Q: How does a nanobody grip a patch of acylphosphatase where exposed aromatic rings lie among charged side chains and glycine-containing loops?

A: It has to cover greasy surfaces while finding partners for the polar groups it shields from water. All structures and outcomes here are computed, and only experiments could confirm them.

Q: The target sequence is: MTRRAVALVSGAVQGVGYRWFARSRAEAAGLAGSATNLADGRVEVVLEGDDAVVAAVLADLDGPGAPGHVTDVQVRDEPPRRGTGFTTA

The starting nanobody is: QVQLVESGGGLVQSGDSLRLSCTASGRTSSIFFMGWYRQAPGKRRELVADITRDGATYYADSVKGRFTISRDNTKDTVYLQMNSLKPEDTAVYYCNAVSIEEDEEYWGKGTQVTVSS

Structure prediction before any mutation:
């Protein structure tokens, strides 16, 4: 089942390589999506693909390999867009 | 400005080993991540492995135990040791580097790895 999840990652997460960490994990797992620095200091991570794989990568977002210091991850679901690739912004 | 040059690709048989190298030149002091991605015809680009300046590594599940990434910061060079190669490893392998301070990433032109059965 295809899932599109949007995670809002809070903490000391900008300027520490977080977007590229997210891309690394997503592209290792075959997910589409994006990682974007937000003006309020959070990072928005979008993950789209197989439901179980999305869940696994979401767990990595505040896991031991994550750079910086994550204080919170808020997740919402959206309708799938069937996009390809992973972009950073 | 960073330029990345890959070497070490080629045609080998299943079970063989290859070692890829990628050397960065230019403003290399700001590079934090270096790594390898690969893309086979008709497939999306996928991460193979990456390594931070401090030596932390991450591997795709499909290559764990067979591939080893390493980095020589004195030469600004990242290596990928590929053992037990399989036909499904056939792809163009691209070197990638990321500068956190400049918010930029760089890609090499790629090196072909072909594994015949």
């Amino acid at each position: 089942m295809t899932r599109r999840a949007v995670a809002l990652v809070s903490g000391a997460v900008q300027g520490v390589g977080y977007r590229w960490f997210a891309r690394s994990r997503a592209e290792a797992a075959g997910l589409a999506g994006s990682a974007t620095n937000l003006a309020d200091g959070r990072v928005e991570v979008v993950l789209e693909g197989d439901d179980a794989v999305v869940a696994a990568v979401l767990a990595d977002l505040d896991g031991p390999g994550a750079p910086g210091h994550v204080t919170d991850v808020q997740v919402r679901d959206e309708p799938p867009r069937r996009g390809t690739g992973f972009t950073t912004a | 400005q960073v330029q990345l040059v890959e070497s070490g690709g080629g045609l080998v048989q299943s079970g063989d080993s290859l070692r890829l190298s990628c050397t960065a030149s230019g403003r290399t002091s700001s590079i934090f991540f270096m790594g390898w991605y690969r893309q086979a015809p008709g497939k999306r680009r996928e991460l193979v492995a990456d390594i931070t300046r401090d030596g932390a590594t991450y591997y795709a599940d499909s290559v764990k135990g067979r591939f080893t990434i390493s980095r020589d910061n004195t030469k600004d060079t990242v290596y990928l040791q590929m053992n037990s190669l399989k036909p499904e490893d056939t792809a163009v392998y691209y070197c990638n580097a990321v500068s956190i301070e400049e918010d930029e990433e760089y890609w090499g032109k790629g090196t072909q790895v072909t594994v015949s059965s």

Numbering runs sequentially along each chain. Edited residues are the binder's, and the residues they touch are the target's. Each round edits the incumbent, the best design so far.

First comes D54→E + Y58→I + E104→V. Only Y58, in CDR2, has steady contacts, with helical R25 and A28. What happens to complex formation?

A: It is predicted to be about the same, so the starting design stays. I58 packs against S24 and R25, apparently an even trade, while E54 and V104 make no steady contact.

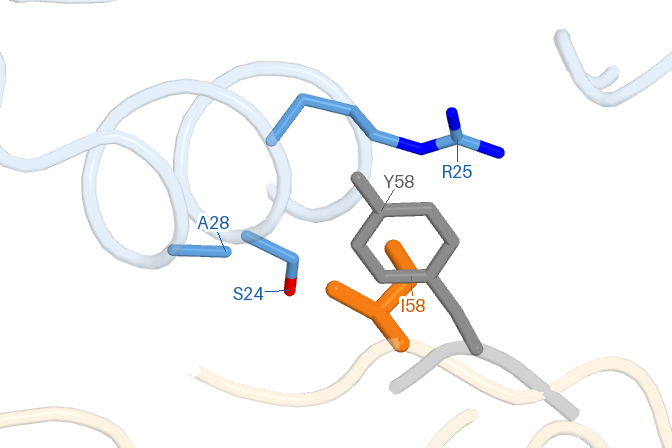
Y58→I beside target S24, R25 and A28, with old side chains gray, new ones orange and target residues blue. In every panel, a dashed line is a polar contact in that particular model; the text goes by what most predictions agree on, which may be fewer bonds.

Q: E101, in CDR3, has no steady partner. True or false: E101→I binds less tightly than the incumbent.

A: False; it is predicted to bind more tightly and becomes the incumbent. I101 has no steady partner either, so contacts don't explain the gain.

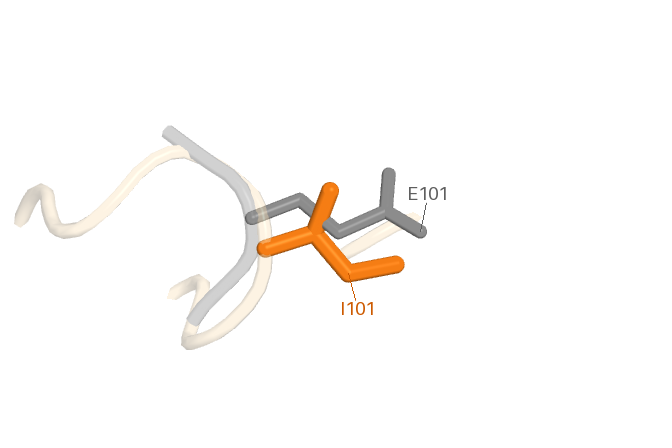
E101→I, with no target residue close enough to draw.

Q: F33, in CDR1, lies against G17 and W20, and I100, in CDR3, against loop residues V16 and G17. True or false: with F33→V + I100→V, the nanobody no longer binds as well.

A: True; predicted binding is far worse, and the complex has no reliable arrangement. Shrinking both side chains may leave this patch poorly covered.

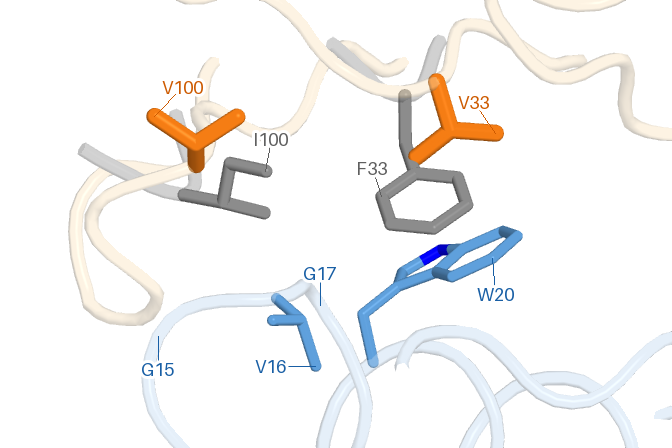
F33→V and I100→V near target G15, V16, G17 and W20.

Q: Would F33→I + Y58→D + I100→K + E105→G compromise the hold? Besides those F33 and I100 contacts, Y58 touches R25, and CDR3's E105 packs against W20 and pairs with R23.

A: Yes, severely, by prediction, with no dependable placement on the target. Two rings and a salt bridge go together, so no single edit can be blamed.

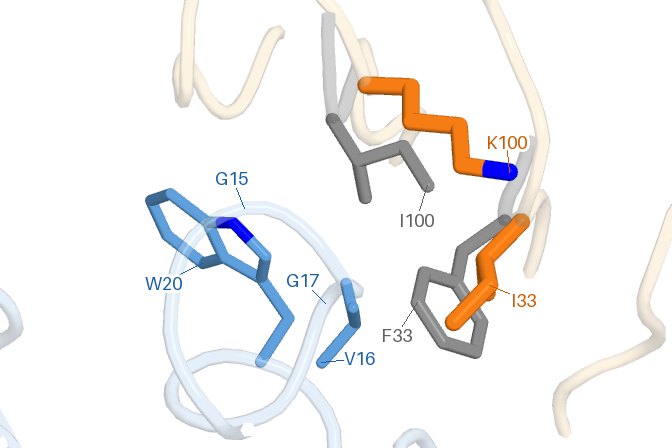
F33→I and I100→K laid onto the earlier design's pose, near target G15, V16, G17 and W20.

Q: True or false: D54→E + A56→Y + Y58→I + E104→V would outperform the incumbent. Of these, only Y58 has a steady contact, with R25.

A: True in the predictions, and all four carry forward. Y56, in CDR2, reaches loop residues P64 and G65, I58 fits against F21, S24 and R25, and V104 grazes W20. The binder's D103 also gains a hydrogen bond to W20. The other three edits tied earlier, before E101→I, which suggests the new ring contributes, as aromatics pack well against proline and glycine.

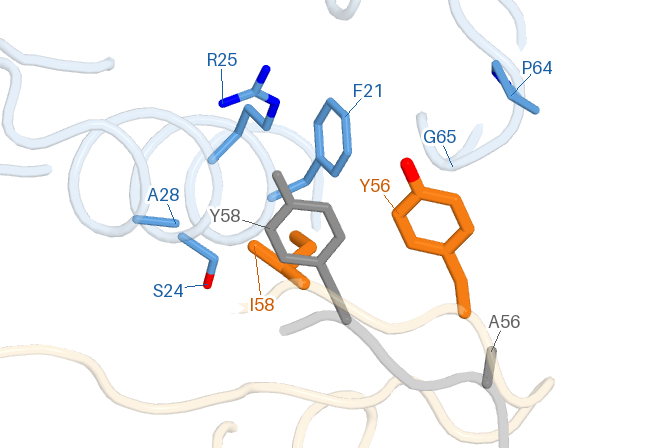
A56→Y and Y58→I with target F21, S24, R25, A28, P64 and G65.

Q: Does D103→I + E105→M improve binding? These CDR3 acids pair with R19 and R23 respectively, and both touch W20.

A: No, predicted binding falls sharply, and no trustworthy pose emerges. Hydrophobic side chains cannot replace the salt bridges, which probably anchor this loop.

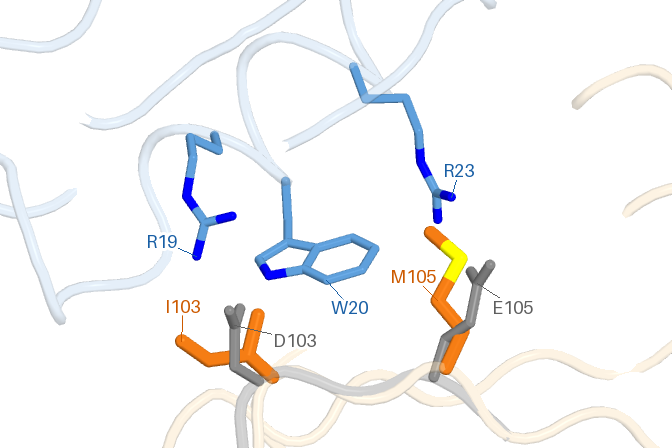
D103→I and E105→M laid onto the earlier design's pose, near target R19, W20 and R23.

Q: Y56 covers P64 and G65, neighbouring Y59 grazes A28, and I100 meets V16 and G17. What does Y56→N + Y59→P + I100→L do to complex formation?

A: It is predicted to be disfavoured. L100 and P59 keep similar contacts, but N56 only brushes G65. Losing the ring may matter, though proline could also strain the backbone.

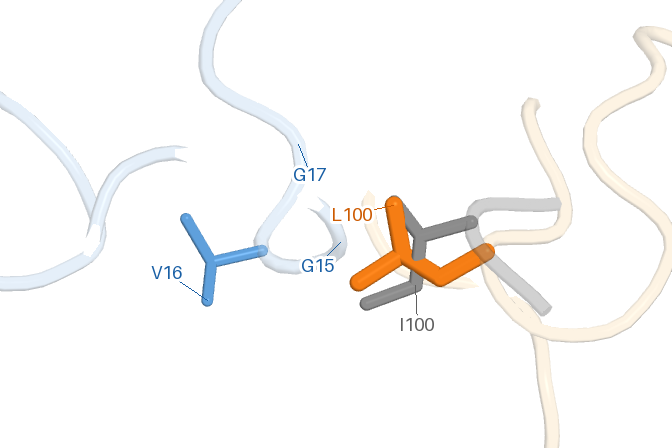
I100→L beside target G15, V16 and G17.

Q: True or false: F32→G + I58→V + I100→V binds less tightly. CDR1's F32 touches P67, I58 spans F21, S24 and R25, and I100 covers V16 and G17.

A: True, as modelled. G32 loses contact, V58 keeps only R25, and V100 only V16. The shorter side chains seem to underfill the interface.

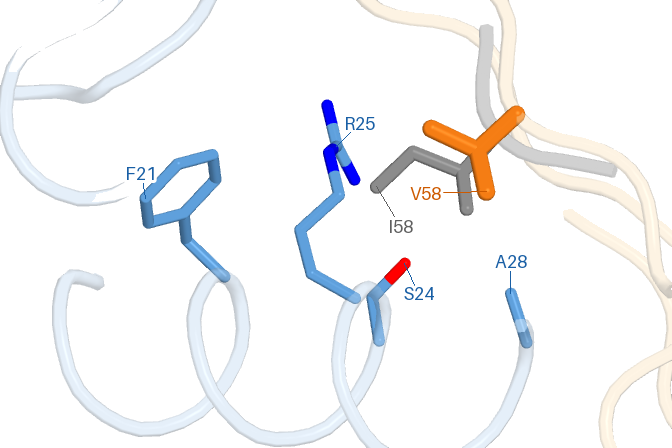
I58→V with target F21, S24, R25 and A28.

Q: F33 now packs against W20 and F21, CDR2's D50 hydrogen-bonds to S24, and Y56 covers P64 and G65. True or false: with F33→W + D50→S + Y56→W, the nanobody no longer binds as well.

A: True; it is expected to bind less well. Both tryptophans keep the packing, and W33 adds a hydrogen bond to the G17 backbone. But S50 hardly reaches S24, and the binder's D103 and E105 each lose an interaction with W20. These losses may outweigh the new bond.

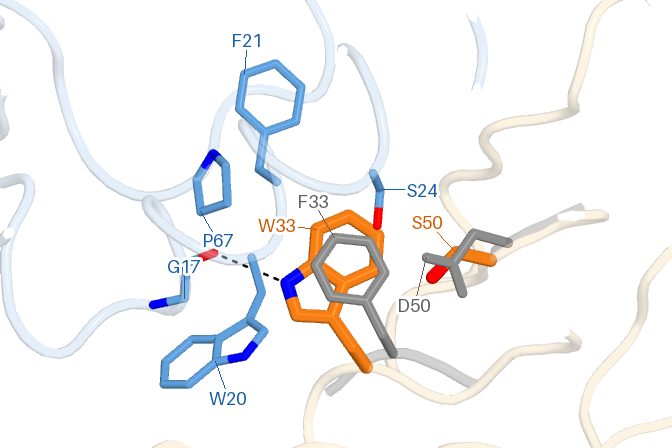
F33→W and D50→S with target G17, W20, F21, S24 and P67.

Q: Would F33→L + Y56→D compromise the hold? These rings cover W20 and F21, and P64 and G65, respectively.

A: Yes, the modelled hold is far weaker. L33 only skims W20 and S24, and D56 has no steady partner. Both patches seem to prefer broad, flat side chains.

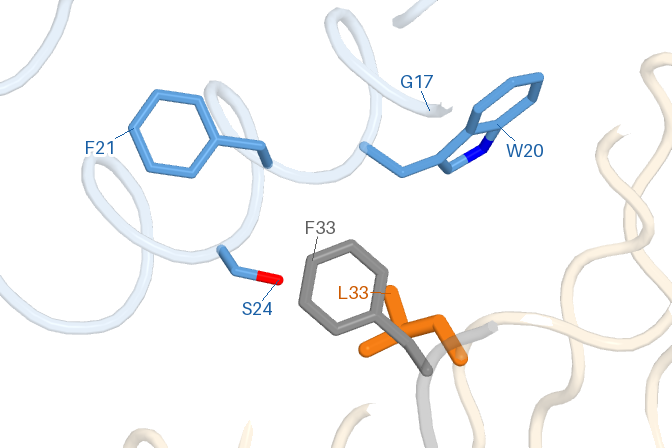
F33→L near target G17, W20, F21 and S24.

Q: True or false: F33→M + Y56→L + I58→W + Y59→F would outperform the incumbent. This replaces the same two rings, along with I58 on F21, S24 and R25, and Y59 at the edge of A28.

A: False; it is predicted to fall far short. W58 reaches F21, R25 and G65, and F59 still grazes A28, but M33 packs only against S24 and L56 only against P64. Bulk at 58 apparently cannot compensate.

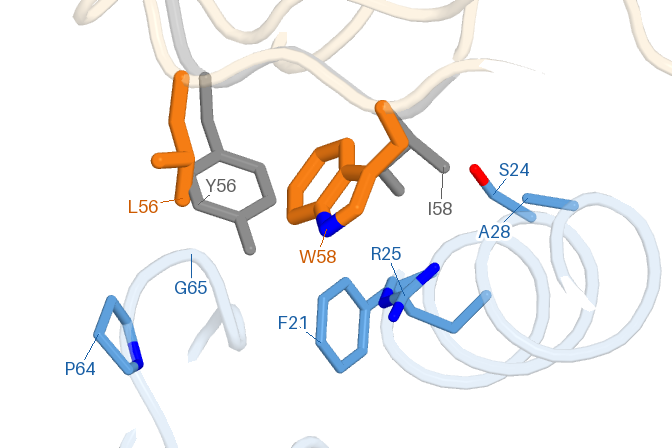
Y56→L and I58→W with target F21, S24, R25, A28, P64 and G65.

Q: Does F32→W + D103→T improve binding? F32 touches P67, while D103 pairs with R19 and hydrogen-bonds to W20.

A: No, computed binding is much worse. W32 merely brushes V16, and T103 brushes R19 and W20. The lost charge pair is a plausible cause, though not isolated.

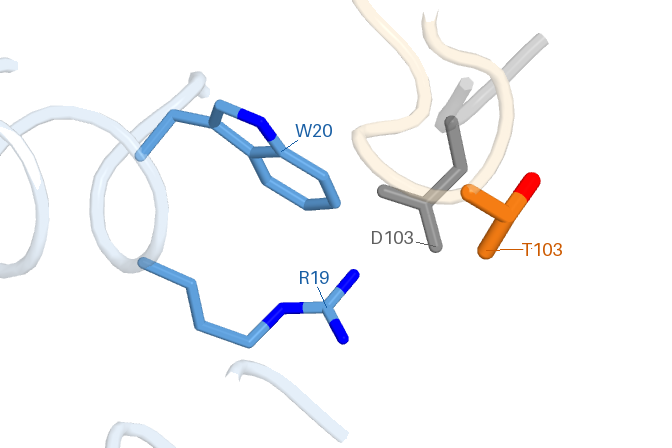
D103→T beside target R19 and W20.

Q: How does F33→H + Y56→T + I58→A + D103→E affect complex formation? The old residues engage W20 and F21, the P64 loop, the helix around S24, and R19 and W20, respectively.

A: It is predicted to be strongly disfavoured. H33 keeps only W20, T56 and A58 make glancing contacts, and E103 keeps the salt bridge without the W20 hydrogen bond. Preserving charge seems insufficient when so much packing goes.

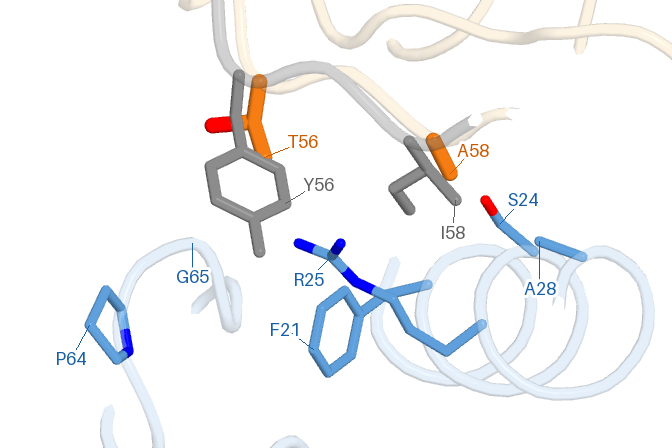
Y56→T and I58→A with target F21, S24, R25, A28, P64 and G65.

Q: Neither S30 in CDR1 nor S99 in CDR3 has a steady partner. True or false: S30→G + S99→D binds less tightly.

A: False; predicted binding tightens, and both edits carry forward. Neither new residue makes steady contact, but the binder's F33 regains G17, perhaps through a shift in loop shape.

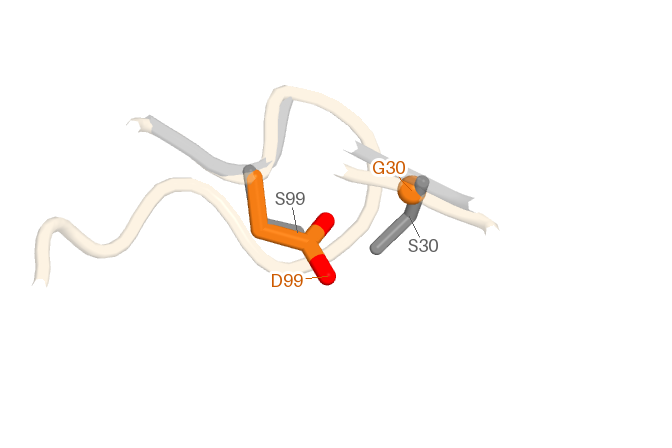
S30→G and S99→D, with no target residue close enough to draw.

Q: F33 covers G17, W20 and F21, D50 bonds to S24, and D103 holds R19 and W20. True or false: with F33→Y + D50→L + D103→F, the nanobody no longer binds as well.

A: True, by a wide predicted margin. Y33 keeps the packing and adds a hydrogen bond to the G17 backbone, but L50 and F103 scarcely reach S24 and R19. Losing both acids' polar contacts probably dominates.

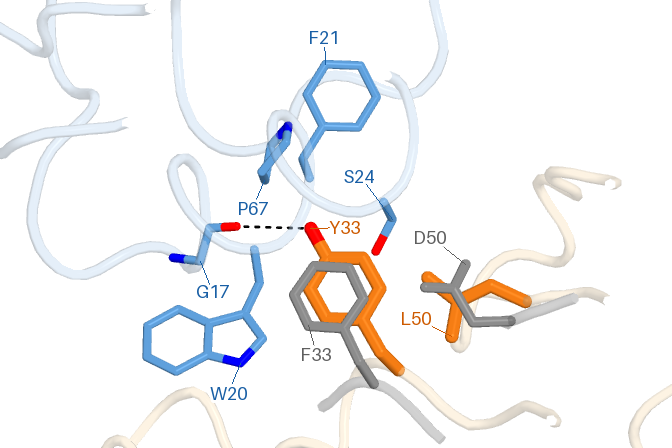
F33→Y and D50→L with target G17, W20, F21, S24 and P67.

Q: Would F32→G + I58→V + I100→V + I101→Y compromise the hold? F32 and I101 currently lack steady contacts; I58 spans F21, S24 and R25, and I100 covers V16 and G17.

A: Yes, the hold is expected to weaken. V58 retains only R25 and V100 only G17, while G32 stays clear and Y101 grazes G15. Again, the valines look too short.

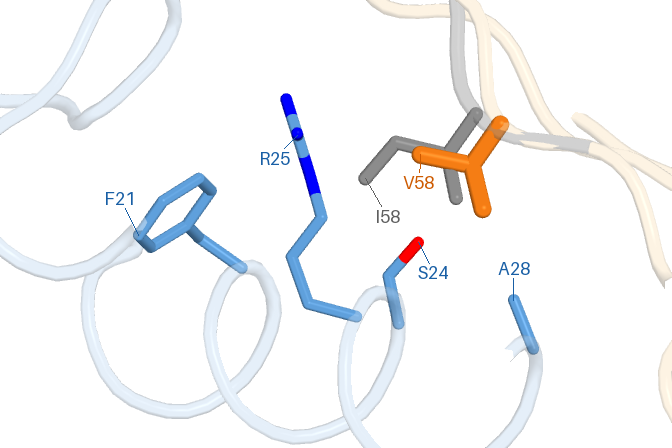
I58→V beside target F21, S24, R25 and A28.

Q: E105 packs against W20 and pairs with R23. True or false: E105→W would outperform the incumbent.

A: False; it is predicted to do far worse. W105 packs against both residues but cannot form the salt bridge. As a lone edit, this is good evidence that R23 prefers an acidic partner.

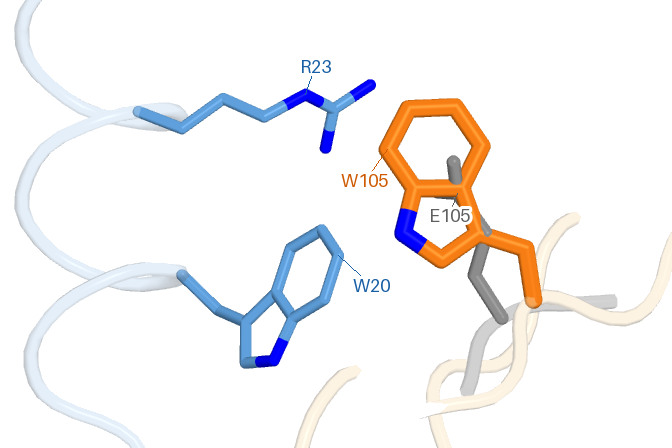
E105→W with target W20 and R23.

Q: Does Y56→R + D103→E improve binding? Y56 covers P64 and G65, and D103 holds R19 and W20.

A: No, modelled binding is worse. R56 only skims the loop. E103 still pairs with R19, but packs against W20 without hydrogen-bonding to it. Either change could be responsible.

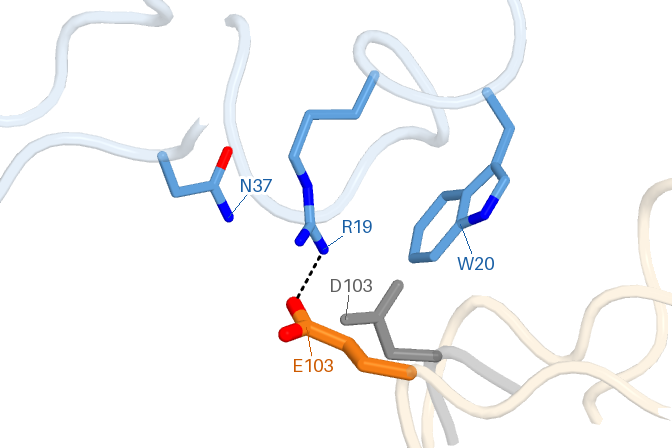
D103→E near target R19, W20 and N37.

Q: F33 covers G17, W20 and F21, CDR2's T52 has no steady partner, and V104 grazes W20. What does F33→Y + T52→S + V104→T do to complex formation?

A: It is predicted to be favoured, and all three carry forward. Y33 keeps the packing and hydrogen-bonds to the G17 backbone, this time with the binder's D50 and D103 intact. S52 and T104 leave contacts unchanged, so the new bond is a likely, though not isolated, explanation.

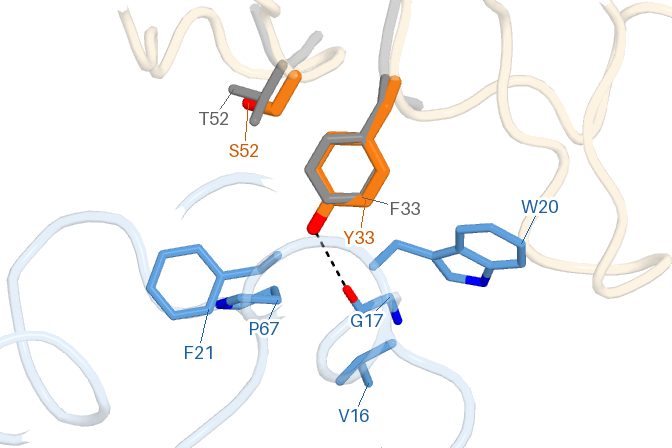
F33→Y and T52→S with target V16, G17, W20, F21 and P67.

Q: Which design is best overall?

A: This last one, predicted to bind far better than the start, with a confidently modelled interface: QVQLVESGGGLVQSGDSLRLSCTASGRTSGIFYMGWYRQAPGKRRELVADISREGYTIYADSVKGRFTISRDNTKDTVYLQMNSLKPEDTAVYYCNAVDIIEDTEYWGKGTQVTVSS

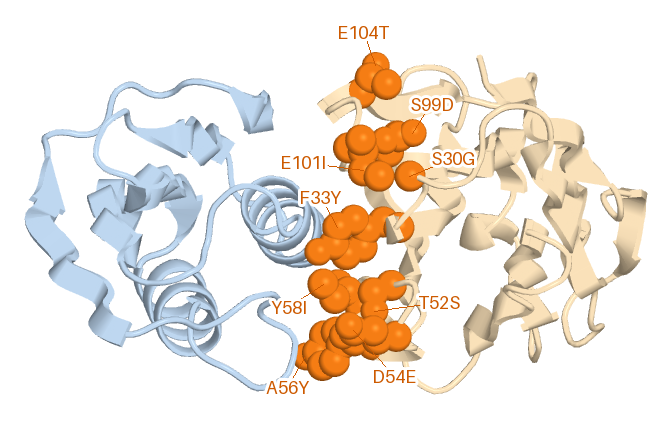
The final complex, with the target pale blue, the binder pale orange and side chains that differ from the start as orange spheres.

Q: What does this target want from a binder?

A: The predictions favour acids facing its arginines: binder D103 for R19 and W20, and E105 for R23. They favour tyrosine at binder 33, covering W20 and F21 while bonding to the G17 backbone, and at 56, over P64 and G65. Isoleucine suits 58, against the helix, and 100, against V16 and G17.

The binder's D50 and framework Y37 supply hydrogen bonds to S24 and E27, while its L47 and V98 pack against the helix. The predictions argue against removing the interface acids, replacing the rings at 33 and 56 with non-aromatic side chains, or shortening the isoleucines at 58 and 100, though most of this evidence comes from combined edits.